The binder covers a compact surface on an antibiotic biosynthesis monooxygenase from Actinomycetes, where a helix runs through a short loop into a strand. The helix presents both greasy and positively charged side chains, and the strand offers backbone groups for hydrogen bonding. All structures here are models, so every effect on binding is computed rather than measured.

Target sequence: MIVRMWEATIAPGRYDEAVEWVRRDLVKRALFTAGCMAAEILVHEGSPASVVLLTRWDVAPVFAEGPPDGMFVRARAQHLQTLRPDIA

The binder is a nanobody, numbered sequentially along its chain rather than by an antibody scheme.

Starting binder: QVQLQESGGGLVQPGGSLRLSCSASGSTFSILIGGWYRQALGKQRELVANIDDDGIKLYIDSVKGRFTISRDNAKNMVYLQMNSLKPEDTAVYFCNAVGPDDASLSLYERYWGQGTQVTVSS

Backbone model:
């Protein structure tokens, strides 16, 4: 099982717009992709604000978040393995 | 919580048709994406078809043109019409659905039915 962590710093003044895009567009596109099993949205309401989308995959993800121009100052994705003592 | 129940599986001859149905129950659950996966003996579970809440559909190549996914939002139902069935379609077919688990729309988990056997054999 693979976790994809997509983390993005939200452009100033665009917090509500960015979170709405994640909820209504990004999450749906990820969950519609073969192999995506779950999604969780995490936010930090700081200065700067940020959002994280965690997605769980049963195969290596083939997915691009594709954020709108100017909505995020930076974004990155990385793939993490679940640390498990047991056989799945 | 959310419970999914499949129906419509069975034994059919090559070239035959079956219609699978899946009902989702749970007091607040609304299907964002519904789908069907299948698992043949000795193989990993694979996607067959997905349908989102706008009616956008996805099929794997091996079933395209033969299978049709559909949904009835009022009844919280997802369907798979399977035509021109072949022996290689033999598998356990699992309904699945994902939707928000919370009012803040921040957590989405996929739920699975128990599976229904489809056997295509002379």
């Amino acid at each position: 099982m693979i976790v994809r962590m997509w983390e993005a710093t939200i452009a100033p003044g665009r917090y509500d717009e960015a979170v709405e895009w994640v909820r209504r567009d990004l999450v749906k596109r990820a969950l519609f992709t073969a192999g995506c099993m779950a999604a969780e949205i995490l936010v930090h309401e700081g200065s700067p604000a940020s959002v994280v989308l965690l997605t769980r995959w049963d195969v290596a993800p083939v997915f691009a978040e594709g954020p709108p121009d100017g909505m995020f100052v930076r974004a990155r994705a990385q793939h993490l393995q679940t640390l498990r003592p047991d056989i799945a | 919580q959310v419970q999914l129940q499949e129906s419509g599986g069975g034994l059919v001859q090559p070239g035959g048709s079956l219609r699978l149905s899946c009902s989702a129950s749970g007091s607040t659950f609304s299907i964002l994406i519904g789908g069907w996966y299948r698992q043949a003996l000795g193989k990993q579970r694979e996607l067959v078809a997905n349908i989102d809440d706008d009616g956008i559909k996805l099929y794997i190549d091996s079933v395209k043109g033969r299978f049709t996914i559909s949904r009835d939002n009022a009844k919280n139902m997802v369907y798979l019409q399977m035509n021109s069935l072949k022996p290689e379609d033999t598998a356990v077919y699992f309904c699945n659905a994902v939707g928000p688990d919370d009012a803040s729309l921040s957590l989405y988990e996929r739920y699975w039915g128990q599976g229904t056997q489809v056997t295509v054999s002379s």

In this design, the first current lead, CDR1 and CDR2 gather around the target helix at K28, L31 and F32. CDR3 lies along the target strand from M37 to I41 and reaches back to the helix.

## Variant 1: L105I

With L105I in CDR3, the binder is expected to be weaker. The leucine only grazes target R23 and I41, and isoleucine makes no consistent contact. Binder L32 also loses target K28, and binder V98 loses target L31, so branching next to the backbone may shift how the nanobody sits.

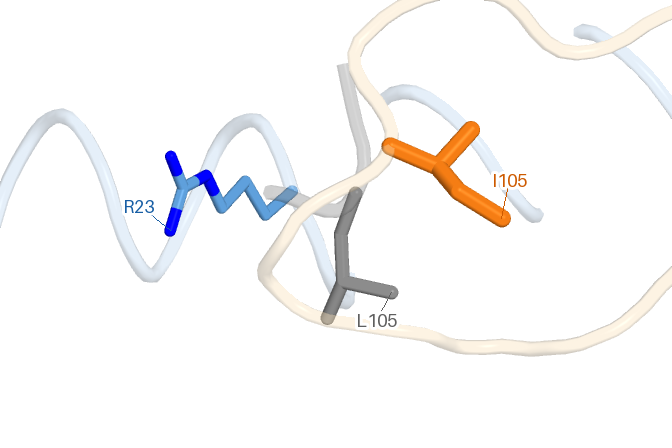
Close-up of L105I beside target R23, with the old side chain gray, the new one orange and the target blue. These views use one predicted model apiece and draw its polar contacts as dashes; some don't hold up in repeat predictions, and the text doesn't count them.

## Variant 2: L32N, I56P, L105V

Combining L32N, I56P and L105V makes the modelled interface deteriorate sharply. Originally, L32 in CDR1 rests on target K28 and I56 in CDR2 on target F32, while L105 is peripheral. The variant has no reliable docked position. Lost nonpolar surface or proline's backbone restraint could be responsible, but the substitutions cannot be separated.

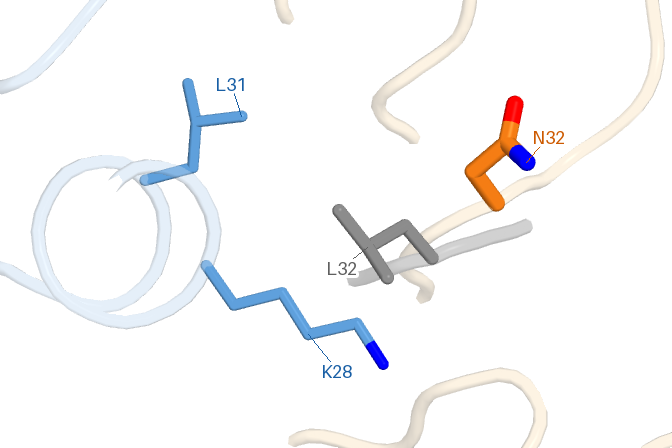
L32N with target K28 and L31.

## Variant 3: D52A

The CDR2 substitution D52A is expected to give a weaker binder. Alanine still touches target F32, as aspartate does, but binder V98 loses target L31. The carboxylate may help organize the loop or complement the positive charge of nearby target K28.

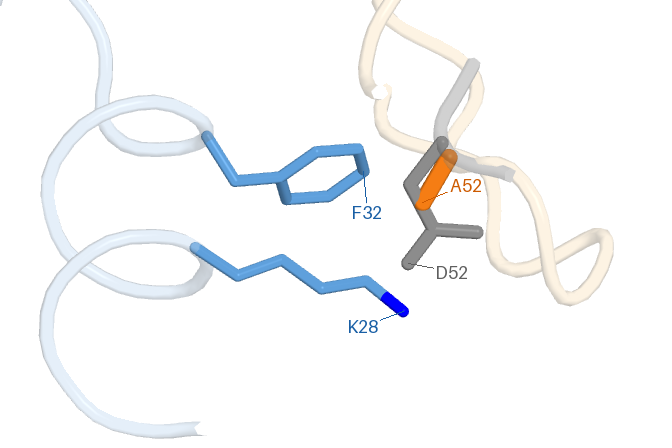
D52A with target K28 and F32.

## Variant 4: L32I, L58Y, Y108I

When L32I, L58Y and Y108I are made together, the modelled interface deteriorates. Binder position 32 now only brushes target K28, while position 58 in CDR2 stays against target F32. In CDR3, Y108 spans target V27, L31 and A39, whereas isoleucine keeps only L31 and the backbone hydrogen bond to A39.

The binder also loses the S106 backbone bond to target I41 and the V98 contact with target L31. New framework contacts, from Y37 to target G35 and W112 to target M37, apparently do not compensate. No single substitution can be blamed.

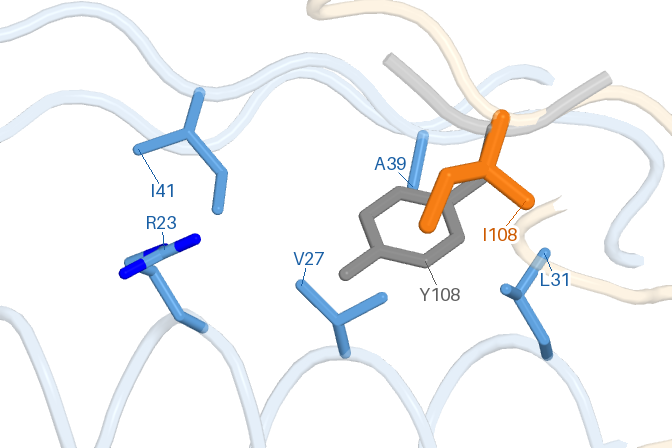
Y108I with target R23, V27, L31, A39 and I41.

## Variant 5: L105Y, S106W, R110W

L105Y, S106W and R110W, all in CDR3, yield what is expected to be a much weaker binder. In the current lead, L105 sits at the margin and S106 pairs its backbone with target I41. R110 lies against target M37 and hydrogen-bonds to the backbone of target L31 and C36. The variant cannot be placed with confidence, perhaps because the added rings crowd the strand or because tryptophan cannot reproduce arginine's bonds.

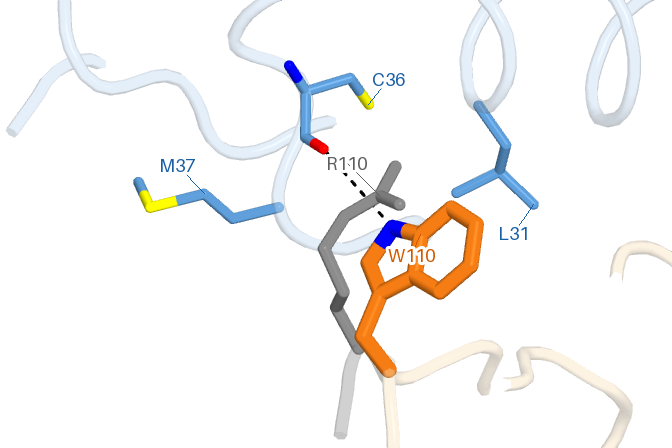
R110W with target L31, C36 and M37.

## Variant 6: L105T

The modelled interface deteriorates with L105T. Threonine gives up leucine's light touch on target R23 and I41, although binder W112 gains target M37. Both threonine and isoleucine branch next to the backbone, suggesting that shape matters here more than polarity.

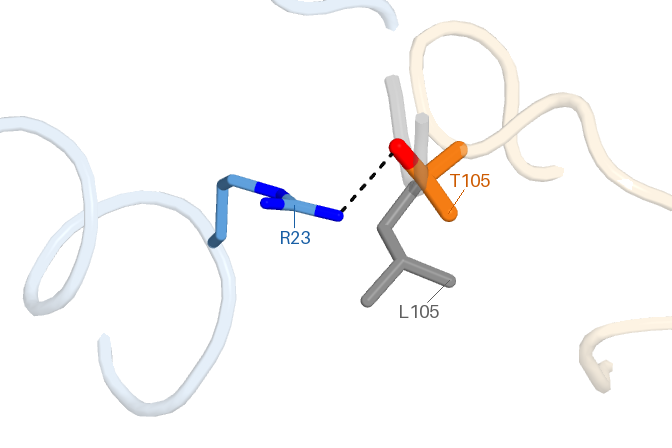
L105T beside target R23.

## Variant 7: L58P

L58P is expected to weaken binding greatly. Leucine leans on target F32, but proline has no lasting contact. Binder N50 also loses its hydrogen bond to the F32 backbone, I56 leaves that residue, and framework L47 leaves target A34. A new salt bridge from binder D53 to target R24 does not make up for this. Proline, which lacks a backbone NH, probably distorts this stretch of CDR2.

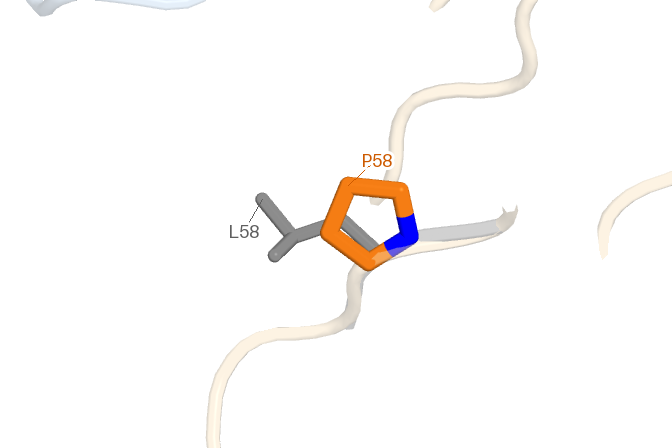
L58P, with the old binder laid onto the new pose and no target residue close enough to draw.

## Variant 8: K57T, L58K, V98A

With K57T, L58K and V98A, the modelled interface improves, and this variant becomes the current lead. In CDR2, position 57 skims target F32 before and after, and K58 takes over leucine's contact with it. In CDR3, A98 still meets target L31. Binder I56 loses F32.

Lysine's long hydrocarbon stem can lie against an aromatic ring, and alanine may ease the fit. However, the contacts do not explain the gain, and the credit belongs to the set.

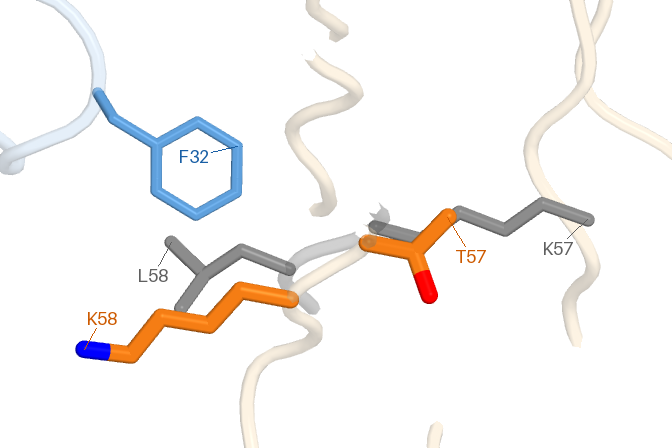
L58K and K57T beside target F32.

## Variant 9: T57L

T57L leaves predicted binding about the same, so the current lead stays. Both side chains merely skim target F32. Binder D52 gains a salt bridge to target K28 while L47 loses target A34. Extra nonpolar bulk seems to offer little at this position.

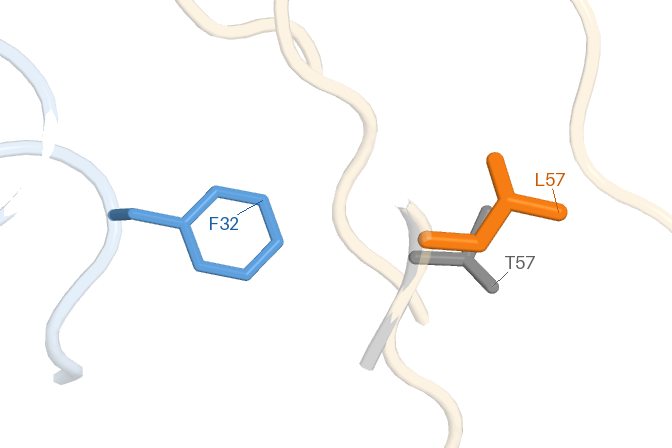
T57L beside target F32.

## Variant 10: N50A, S104T, Y108H

Under N50A, S104T and Y108H, the modelled interface deteriorates severely. In the current lead, N50 in CDR2 touches target F32 and bonds to its backbone. S104 in CDR3 hardly reaches target R23, while Y108 covers target V27 and L31 and pairs with A39. No dependable complex emerges for the variant. Alanine cannot make asparagine's side-chain bond, and histidine is smaller and more polar than tyrosine, so either could contribute.

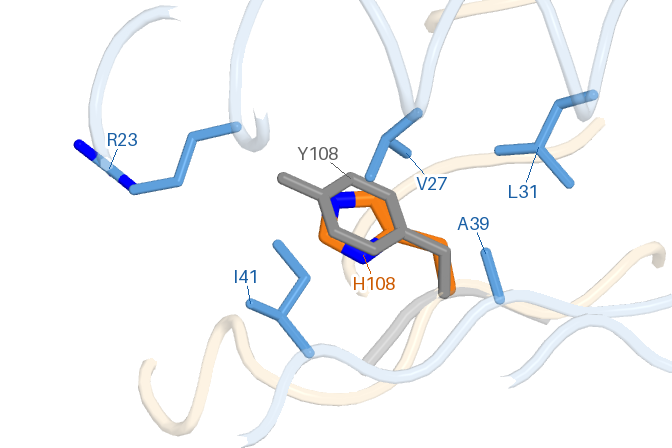
Y108H with target R23, V27, L31, A39 and I41.

## Variant 11: R110K

The modelled interface is essentially as good with R110K as without, and the current lead keeps arginine. Lysine preserves the hydrogen bonds to the backbone of target L31, C36 and M37 and the packing on M37, and adds packing against L31 and C36. Binder I33 gains target K28, and D53 forms a salt bridge to target R24, without net benefit. Either long, positive side chain appears to suit the backbone carbonyls near the helix end.

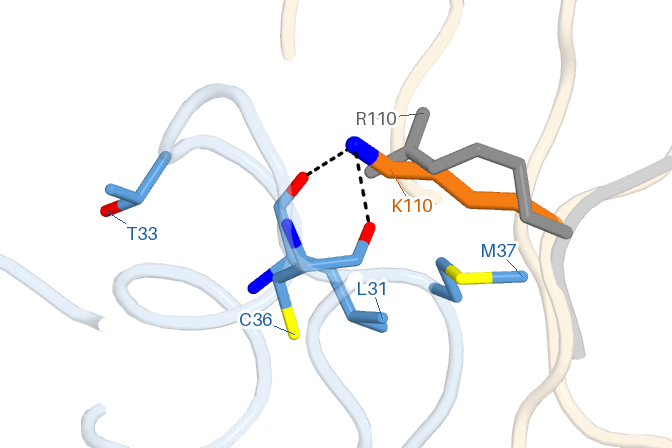
R110K with target L31, T33, C36 and M37.

## Variant 12: S104R

S104R is expected to make a binder neither stronger nor weaker, and it is not carried forward. Arginine, like serine, scarcely reaches target R23. The position probably faces enough solvent to accept a large, charged side chain.

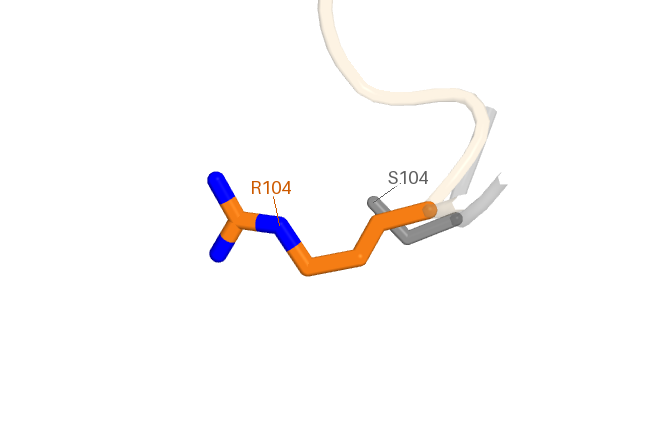
S104R, with no target residue close enough to draw.

## Variant 13: D52F

For D52F, the expectation is a far weaker binder. In the current lead, aspartate fits against target K28 and F32, but with phenylalanine no trustworthy arrangement is found. The ring may be too large. Since alanine also fares worse, losing the carboxylate probably matters too.

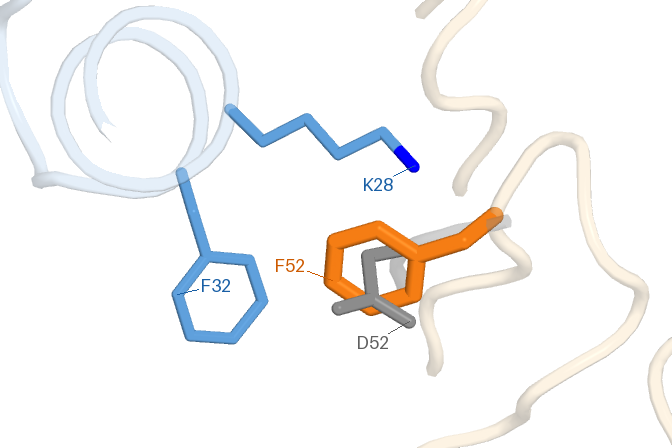
D52F with target K28 and F32.

## Variant 14: I33E, T57L, R110M

I33E, T57L and R110M together cause the modelled interface to deteriorate drastically. The variant has no credible docking geometry. T57L, at the fringe of target F32, is neutral alone, which points toward the other substitutions. Glutamate puts a charge where I33 in CDR1 covers the greasy target L31 and F32. Methionine cannot donate R110's side-chain hydrogen bonds to the backbone of target L31 and C36.

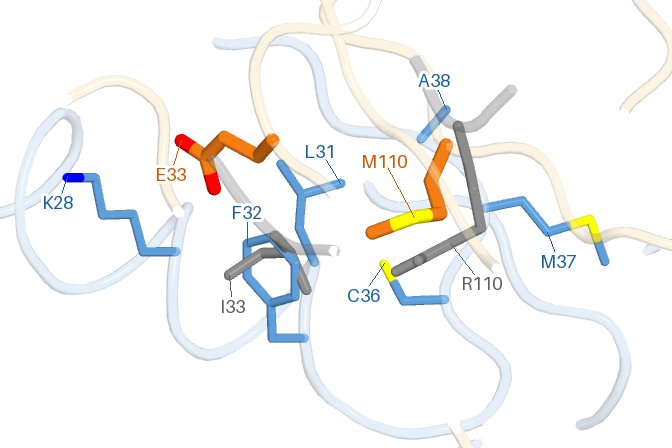
R110M and I33E with target K28, L31, F32, C36, M37 and A38.

## Variant 15: P100L

A weaker binder is expected from P100L in CDR3. Neither residue makes persistent contact with the target, so contacts do not explain the result. Proline may help hold the loop in shape.

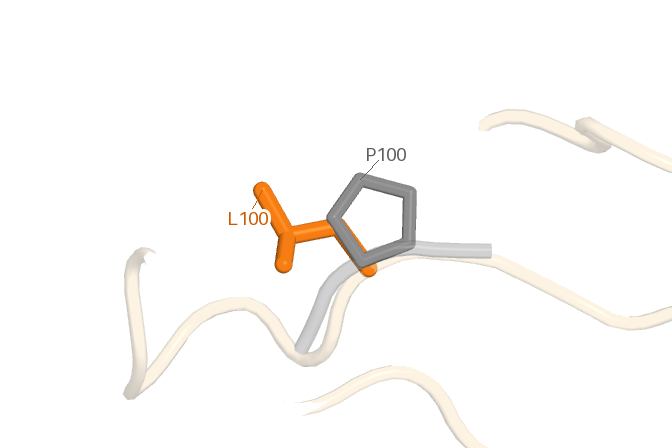
P100L, with no target residue close enough to draw.

## Variant 16: Y108M

After Y108M, the modelled interface deteriorates substantially. Methionine retains target L31 and the backbone bond to A39 but loses V27. Binder S106 also loses its bond to target I41, while I33 gains target K28. The Y108I-containing variant shows the same losses at V27 and I41, suggesting that tyrosine's broad ring both covers the helix and steadies CDR3 along the strand.

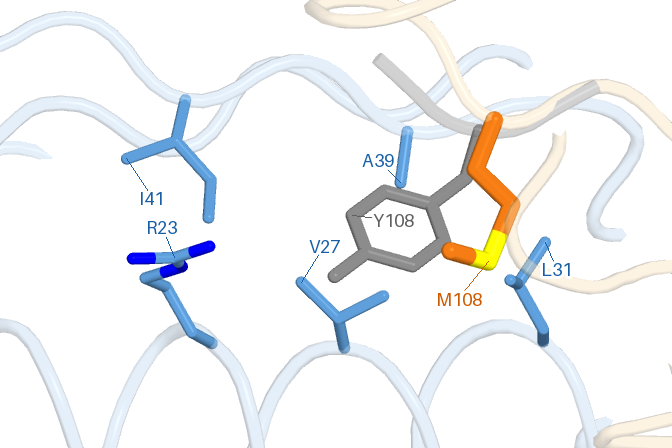
Y108M with target R23, V27, L31, A39 and I41.

## Variant 17: E109L

The CDR3 substitution E109L is expected to produce a stronger binder, and it becomes the current lead. Glutamate and leucine both touch target M37 and A38 only lightly, so contacts give no clear reason. Leucine may be easier than a carboxylate to shield from water beside these nonpolar residues.

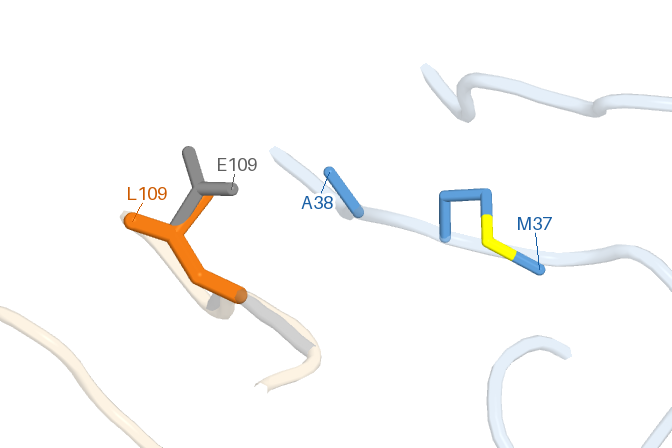
E109L with target M37 and A38.

## The resulting design

The best design carries K57T, L58K, V98A and E109L. It has a confidently modelled interface and is expected to be a stronger binder than the starting nanobody.

Final binder: QVQLQESGGGLVQPGGSLRLSCSASGSTFSILIGGWYRQALGKQRELVANIDDDGITKYIDSVKGRFTISRDNAKNMVYLQMNSLKPEDTAVYFCNAAGPDDASLSLYLRYWGQGTQVTVSS

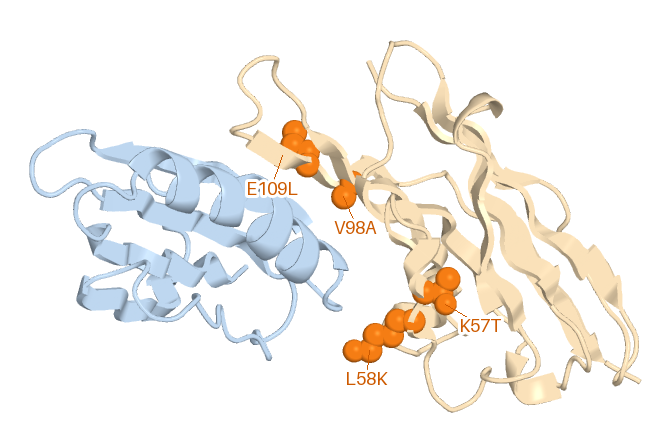
The whole final complex, with the target pale blue, the binder pale orange and side chains that differ from the start as orange spheres.

## What this target wants

The predictions favor close coverage of the target's nonpolar V27, L31 and F32. Binder Y108 has the clearest support, and I33 supplies further greasy surface. K58 and A98 also lie against this patch, though their benefit is seen only together with T57. Around the helix, the favored designs keep N50 bonded to the F32 backbone, a small acidic residue at binder position 52, and D53 and D54 paired with target K28.

Along the strand, they preserve backbone bonds from binder S106, Y108 and R110 to target I41, A39 and M37. Binder position 110 suits arginine or lysine, leucine is preferred at 105 and 109, and proline at 100. Positions 57 and 104 tolerate larger side chains without predicted gain.

The models argue against proline at binder position 58, alanine or phenylalanine at 52, isoleucine or threonine at 105, and giving up the tyrosine at 108.